The target was a holin from Caudoviricetes, with the sequence: MSATREYLRDFCKCWTWWATLTLLMALSCAVDLAINPSKDALAFTLMWAALTIVELNRKADKIYIELLESQIEELEAEQ

The starting binder was a nanobody, numbered here sequentially along its chain: QVQLVESGGGSVQAGGSLRLSCAASGSVSKIKAMAWFRQAPGKGREGVAVIDDGTYYADAVKGRFTISQDNAKNTLYLQMNSLKPEDTAMYYCAALKVDLFPSLLFHPSVYNYWGQGTQVTVSS

All structures and changes in binding described here were predicted by computation, and none was measured.

The first design combined Y57L in the binder's CDR2 loop with V98A, S103Y and N112H in CDR3, and was predicted to grip the target less tightly than the starting nanobody. Neither molecule could be placed reliably on the target, so no contact explained the decline. The starting sequence remained the working design.

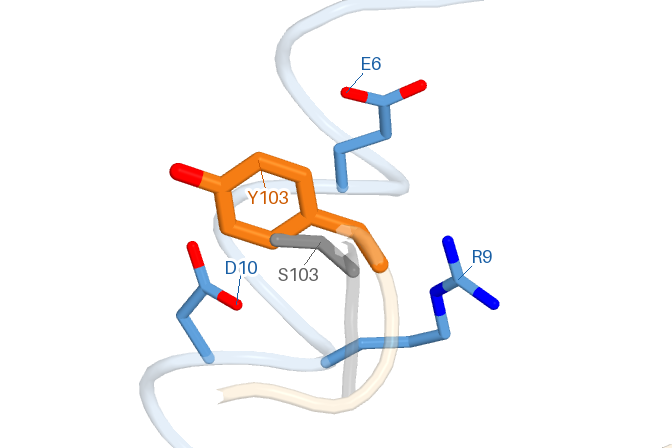
S103Y beside target Glu6, Arg9 and Asp10, with the old binder laid onto the new pose; close-ups show the old side chain in gray, the new one in orange and target residues in blue. The close-ups each come from a single predicted structure, whose polar contacts are dashed; a bond that most other predictions lack is treated as absent in the text.

A binder carrying the CDR3 swaps D99N and N112P underperformed the working design in predicted binding. The pair removed a negative charge and constrained the backbone, but the binding geometry stayed uncertain and neither swap could be singled out.

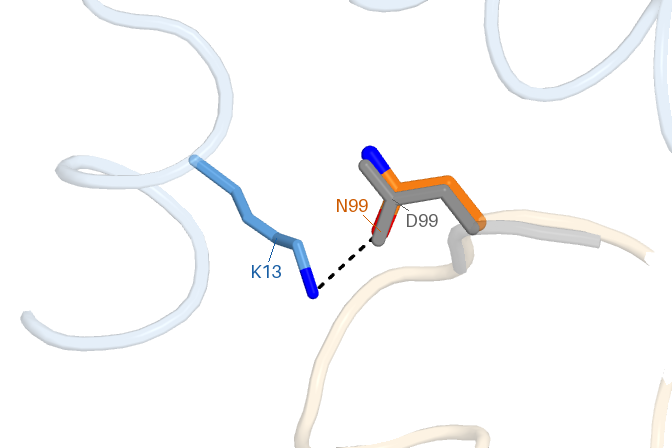
The D99N swap with target Lys13.

With D99R alone, the modelled hold on the target loosened. Both designs that removed the binder's Asp99 had thus fared worse, which hinted that the acid was useful, although there was no dependable structure to show how.

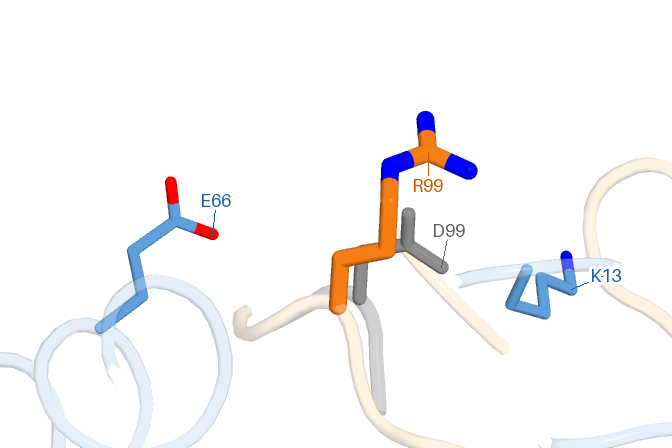
The D99R swap with target Lys13 and Glu66.

The variant with T55S and D59V in CDR2 and V98L and F101Y in CDR3 was expected to bind worse. Three of these swaps were chemically modest, while D59V traded a charge for a hydrophobic group. The complex was again too uncertain to reveal which mattered.

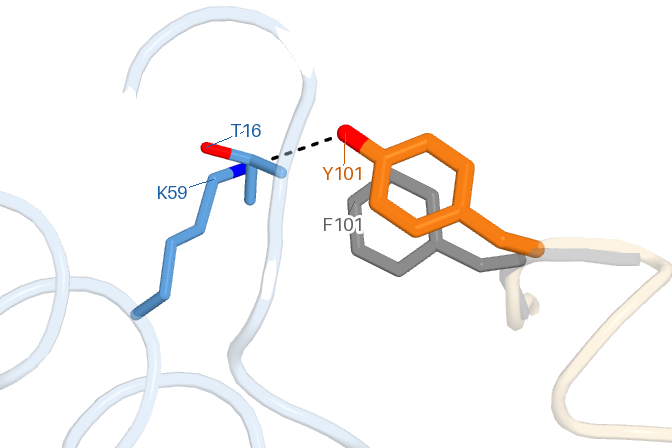
F101Y with target Thr16 and Lys59, the old binder laid onto the new pose.

The Y56F form was computed to grip the target about as tightly as the working design. Removing this CDR2 hydroxyl left the binder's placement unresolved, and the starting sequence was retained.

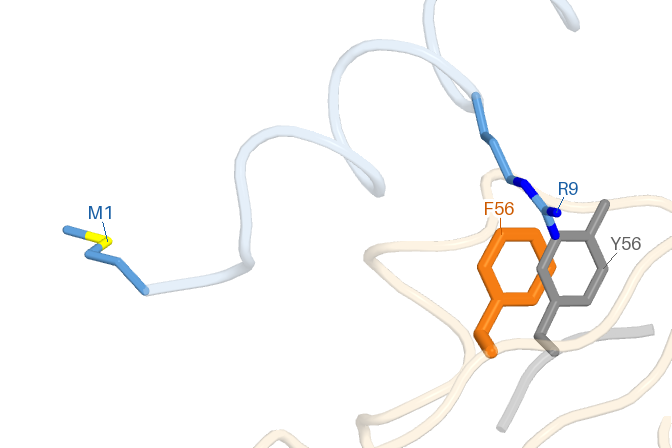
The Y56F swap with target Met1 and Arg9.

A design carrying P102D and S103R in CDR3 outperformed the working design in predicted binding, and a well-defined complex emerged where there had been none. The binder's Asp102 formed salt bridges with target Arg9 and Lys13 and a backbone hydrogen bond to target Asp10, although it also lay near that residue's like charge. The binder's Arg103 formed a salt bridge with target Asp10, rested against Glu6, made backbone hydrogen bonds to both, and hydrogen-bonded to target Tyr64.

The adjacent acid and base plausibly complemented a target helix that displayed both kinds of charge, and losing the proline may also have freed the backbone. The gain could be assigned only to the pair, and both swaps entered the working design.

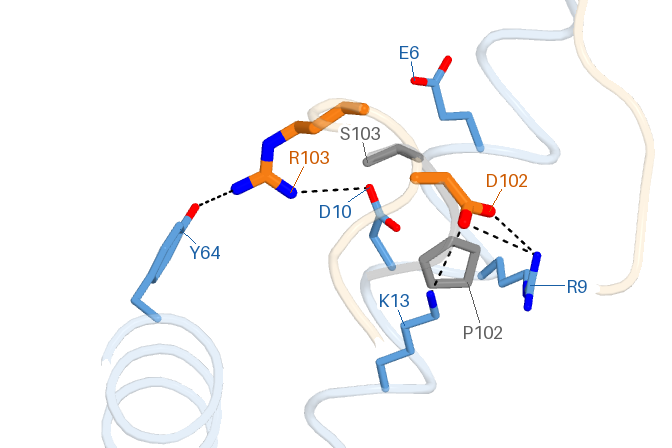
P102D and S103R with target Glu6, Arg9, Asp10, Lys13 and Tyr64.

With D102P, R103S, V110L and N112A, all in CDR3, the predicted hold loosened and the complex became uncertain again. The first two swaps undid the charged pair. The others enlarged the binder's Val110, which had lain against target Leu67, and removed the Asn112 amide, at a position that had hydrogen-bonded to target Ser70. The result was consistent with a role for the charged pair but did not isolate it.

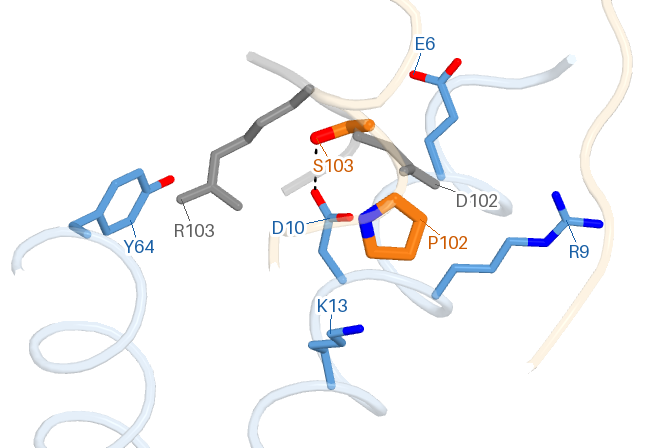
D102P and R103S with target Glu6, Arg9, Asp10, Lys13 and Tyr64.

The V98R variant was predicted to bind far worse. The binder's Val98, in CDR3, had nestled against target Glu66 and Leu67, whereas the arginine form had no reliable placement. A nearby glutamate might seem to invite a positive charge, but the site apparently suited a compact hydrophobic group better than a long, charged one.

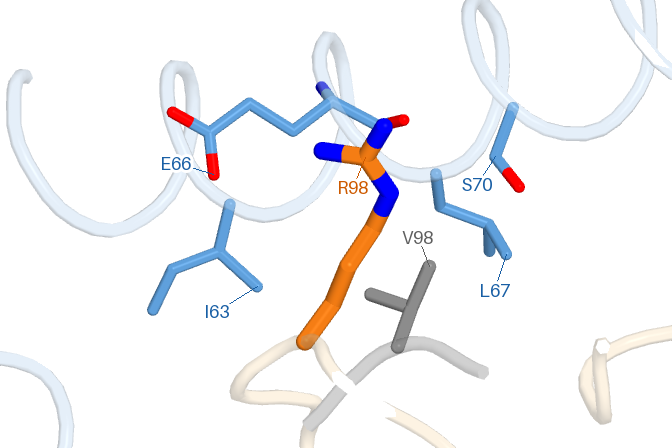
V98R with target Ile63, Glu66, Leu67 and Ser70.

The form bearing G54A in CDR2 and R103E, L104A and N112D in CDR3 was modelled to grip far less tightly, and its position on the target was unresolved. R103E put an acid where the binder had engaged the acidic Glu6 and Asp10 of the target, making repulsion a likely contributor. However, L104A also shortened a side chain that had met target Tyr64, N112D altered the partner of target Ser70, and G54A added a methyl group at a glancing contact with target Arg9.

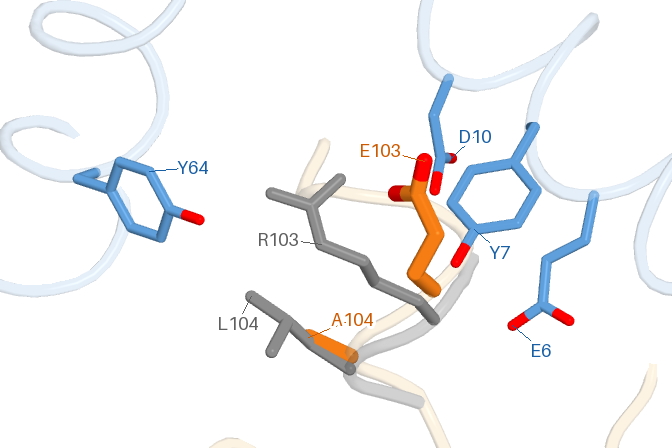
R103E and L104A with target Glu6, Tyr7, Asp10 and Tyr64, the variant laid onto the earlier design's pose.

A binder carrying only F101Y fell far short of the working design in predicted binding. Its CDR3 residue Phe101 had been lodged among target Asp10, Cys14, Ala60, Ile63 and Tyr64, spanning two helical segments. Adding a single hydroxyl left no trustworthy complex, which suggested that this largely nonpolar pocket lacked either room or a hydrogen-bond partner for it.

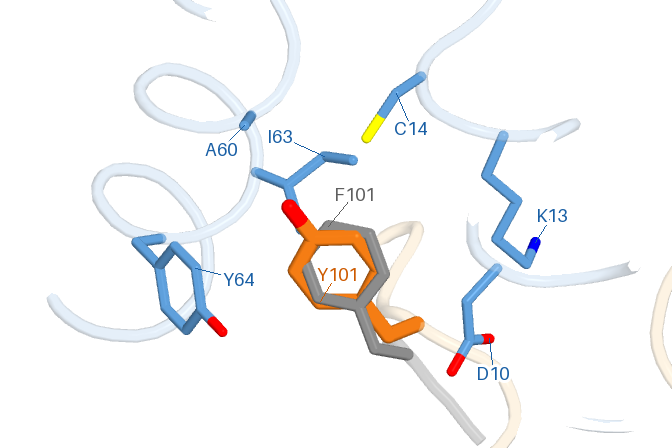
F101Y with target Asp10, Lys13, Cys14, Ala60, Ile63 and Tyr64.

With D52Q and Y57R in CDR2 and D102E and F106E in CDR3, the computed hold loosened greatly. The binder's Asp52 had formed a salt bridge with target Arg9, its Asp102 had paired with target Arg9 and Lys13, and its Phe106 had touched target Met1, while its Tyr57 had no consistent partner. D102E preserved the charge but lengthened its reach. The new contacts could not be established, and the loss could not be divided among the swaps.

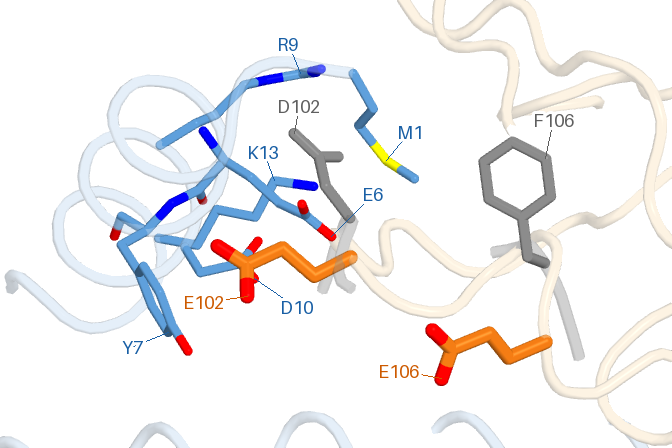
D102E and F106E with target Met1, Glu6, Tyr7, Arg9, Asp10 and Lys13, the variant laid onto the earlier design's pose.

The Y113F form was expected to grip about as tightly as the working design. The binder's Tyr113, in CDR3, had both leaned on target Glu74 and hydrogen-bonded to it, and phenylalanine kept only the packing. That hydrogen bond therefore seemed to add little, perhaps because water could replace it. The swap was not kept.

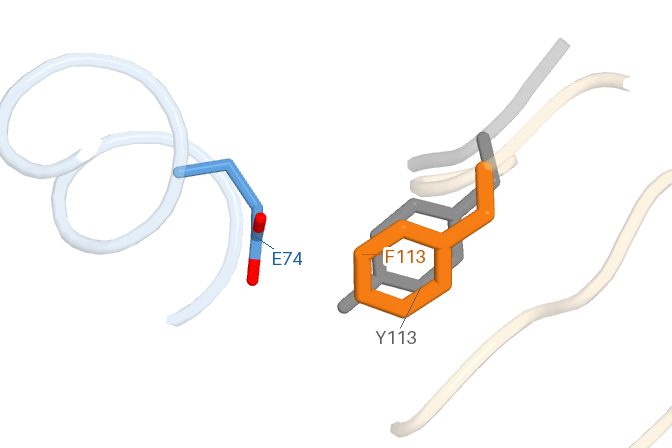
The Y113F swap with target Glu74.

A design carrying T55A roughly matched the working design in predicted binding. Neither threonine nor alanine at this CDR2 position made a lasting contact with the target, which probably explained the indifference. The working design still differed from the start only by P102D and S103R.

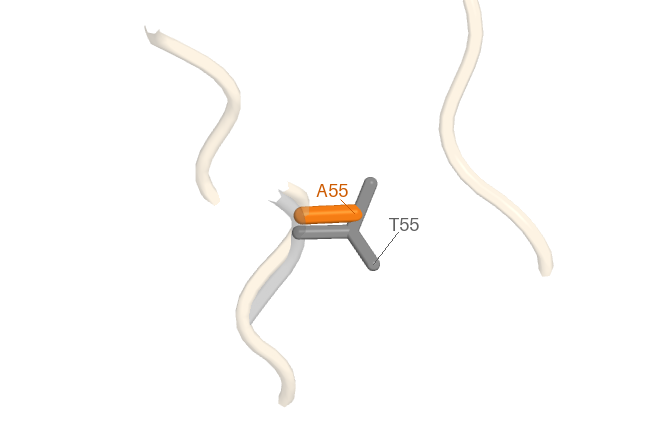
The T55A swap, with no target residue close enough to be drawn.

With L100F in CDR3, the modelled hold tightened greatly. The binder's Leu100 had made a backbone hydrogen bond to target Lys13 and packed against target Leu67. Phenylalanine preserved both and extended to target Ile63 and Tyr64, so the broader ring probably covered this hydrophobic helix face more completely.

The surrounding interface also adjusted. The binder's Tyr56 shifted its packing from target Met1 to Glu6, and its Lys97 settled against target Glu74. Its Arg103 gained packing with target Tyr7 while giving up the backbone hydrogen bond to target Glu6 and the hydrogen bond to target Tyr64. L100F was carried into the working design.

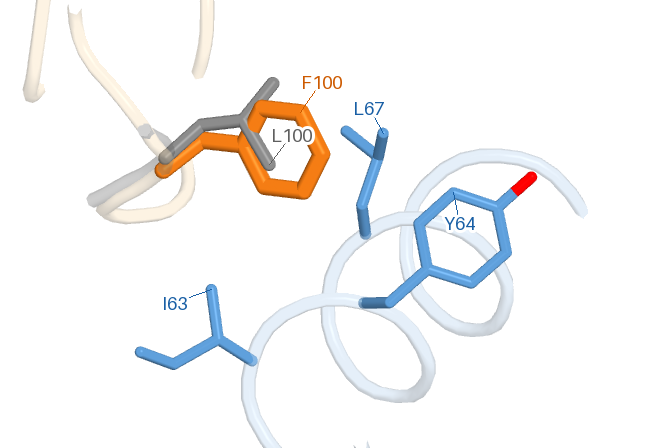
L100F with target Ile63, Tyr64 and Leu67.

The variant with G54D and Y56K in CDR2 and D102L and S109T in CDR3 was predicted to bind far worse, and it could not be positioned with confidence. Leucine could not reproduce the salt bridges from the binder's Asp102 to target Arg9 and Lys13, which offered one plausible cause. The other swaps prevented a firm attribution, since on the binder Gly54 had grazed target Arg9, Tyr56 had contacted target Glu6 and Arg9, and Ser109 had made a backbone hydrogen bond to target Gln71.

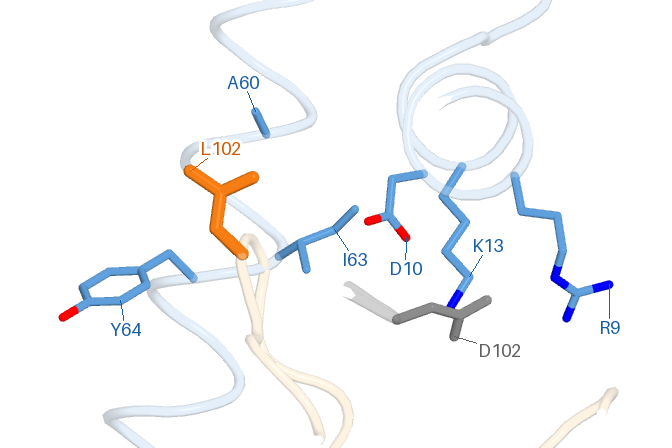
D102L with target Arg9, Asp10, Lys13, Ala60, Ile63 and Tyr64, the variant laid onto the earlier design's pose.

The form combining Y56L and F100D was computed to grip far less tightly, with no dependable arrangement on the target. Y56L removed the CDR2 tyrosine that had packed against target Glu6 and hydrogen-bonded to target Arg9. F100D placed a charge where the binder's ring had covered target Ile63, Tyr64 and Leu67. Burying a carboxylate there would probably be costly, although this design did not separate the two effects.

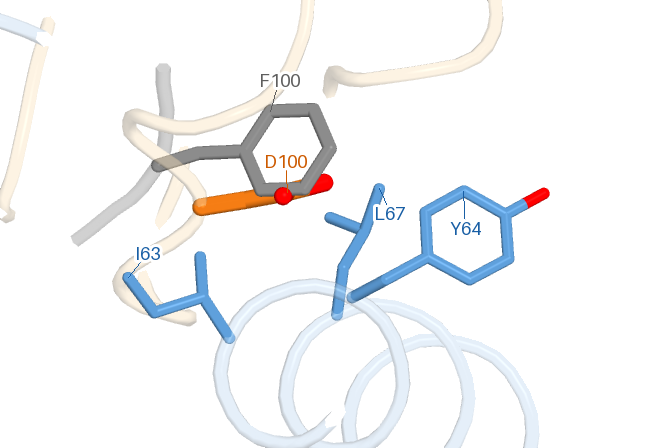
F100D with target Ile63, Tyr64 and Leu67, the variant laid onto the earlier design's pose.

A binder carrying F100N alone greatly underperformed the working design in predicted binding, and likewise gave no reliable complex. Asparagine is neutral, so a charge was not needed to produce a large loss at this position. Taken with the leucine and aspartate variants, the result implied that the target patch of Ile63, Tyr64 and Leu67 favored a large nonpolar partner.

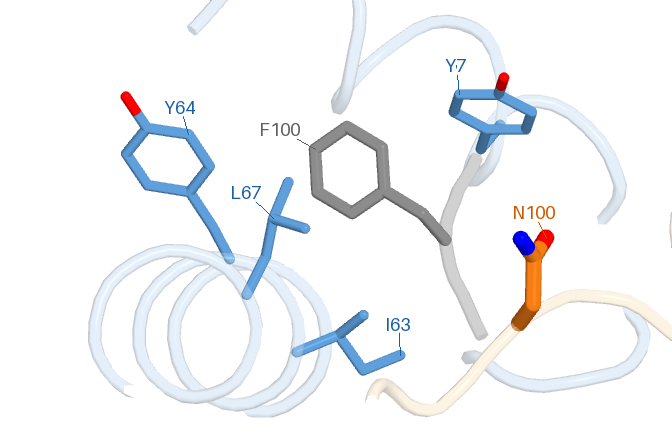
F100N with target Tyr7, Ile63, Tyr64 and Leu67.

With D52F in CDR2, the predicted hold loosened. The binder's Asp52 had formed a salt bridge with target Arg9, whereas phenylalanine only brushed that residue. The complex remained well defined, and the decline probably reflected an ion pair lost with little packing in return. The working design was left unchanged.

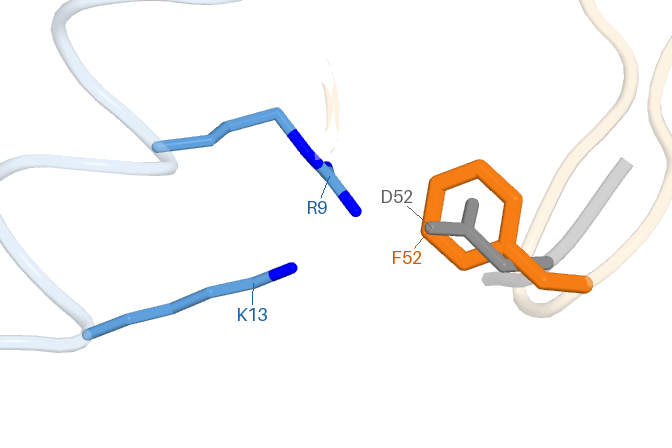
D52F with target Arg9 and Lys13.

The variant with D52F and Y56K in CDR2 and K97H and Y113N in CDR3 was predicted to bind better, and it became the working design. The binder's Phe52 again only skimmed target Arg9. Its Lys56 kept the tyrosine's packing against target Glu6 and exchanged a hydrogen bond to Arg9 for a salt bridge with Glu6. Its Lys97 had packed against target Ser70 and Glu74 and formed salt bridges with Glu73 and Glu74, whereas His97 packed against Glu74 and hydrogen-bonded to it. The binder's Asn113 kept a hydrogen bond to that glutamate without the tyrosine's packing. Elsewhere, binder Lys30 in CDR1 gained a salt bridge with target Glu74, and binder Asp99 lost one with target Lys13.

Because D52F alone had been unfavorable, the gain presumably arose from the other swaps or from their combination. The new salt bridges were plausible contributors, but no single swap could be credited, and Y56K had also appeared in a design that fared far worse.

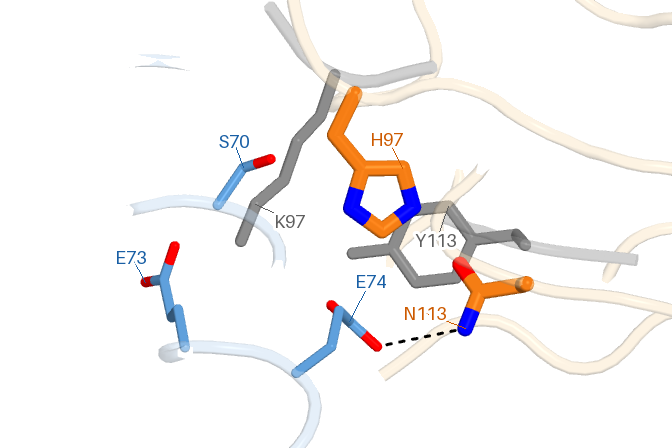
K97H and Y113N with target Ser70, Glu73 and Glu74.

This design was the best overall, carrying D52F, Y56K, K97H, L100F, P102D, S103R and Y113N. It had a confidently modelled interface and was predicted to bind far better than the starting nanobody. Its sequence was: QVQLVESGGGSVQAGGSLRLSCAASGSVSKIKAMAWFRQAPGKGREGVAVIFDGTKYADAVKGRFTISQDNAKNTLYLQMNSLKPEDTAMYYCAALHVDFFDRLLFHPSVYNNWGQGTQVTVSS

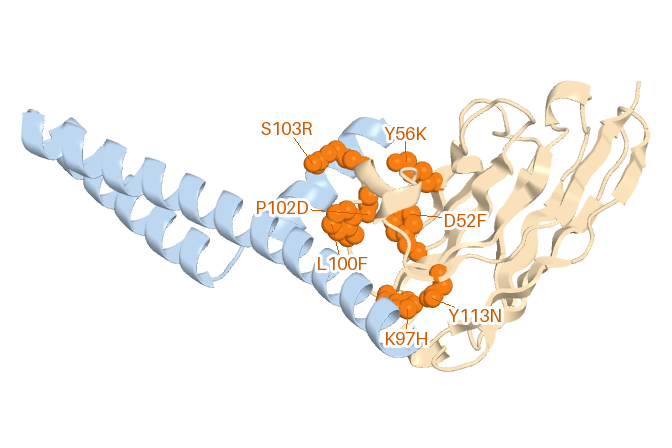
The whole final complex, with the target in pale blue, the binder in pale orange and the side chains that differ from the start as orange spheres.

Taken together, the predictions favored a binder whose CDR3 laid nonpolar side chains across target Ile63, Tyr64 and Leu67. The firmest evidence came from single swaps, which supported phenylalanine at binder positions 100 and 101 and a compact valine at 98. The binder's Leu104 and Val110 extended this patch but were never varied alone. Beside it, the predictions favored aspartate at binder position 102, facing target Arg9 and Lys13, together with arginine at 103, facing target Asp10 and Tyr7.

Around this core, the favored contacts were mostly polar and appeared more interchangeable. Binder Asp53 and Lys56 paired with target Arg9 and Glu6, respectively, while binder Lys30, His97 and Asn113 gathered around target Glu74. Binder Asn112 hydrogen-bonded to target Ser70, and binder Ser109 and Val110 made backbone hydrogen bonds to target Gln71.

The changes to avoid in the binder, on these predictions, were a small polar residue at 100, an added hydroxyl at 101, arginine at 98 and an isolated swap of Asp52 for phenylalanine. Every design that disturbed Asp102 or Arg103 also fared worse, though always in the company of other swaps.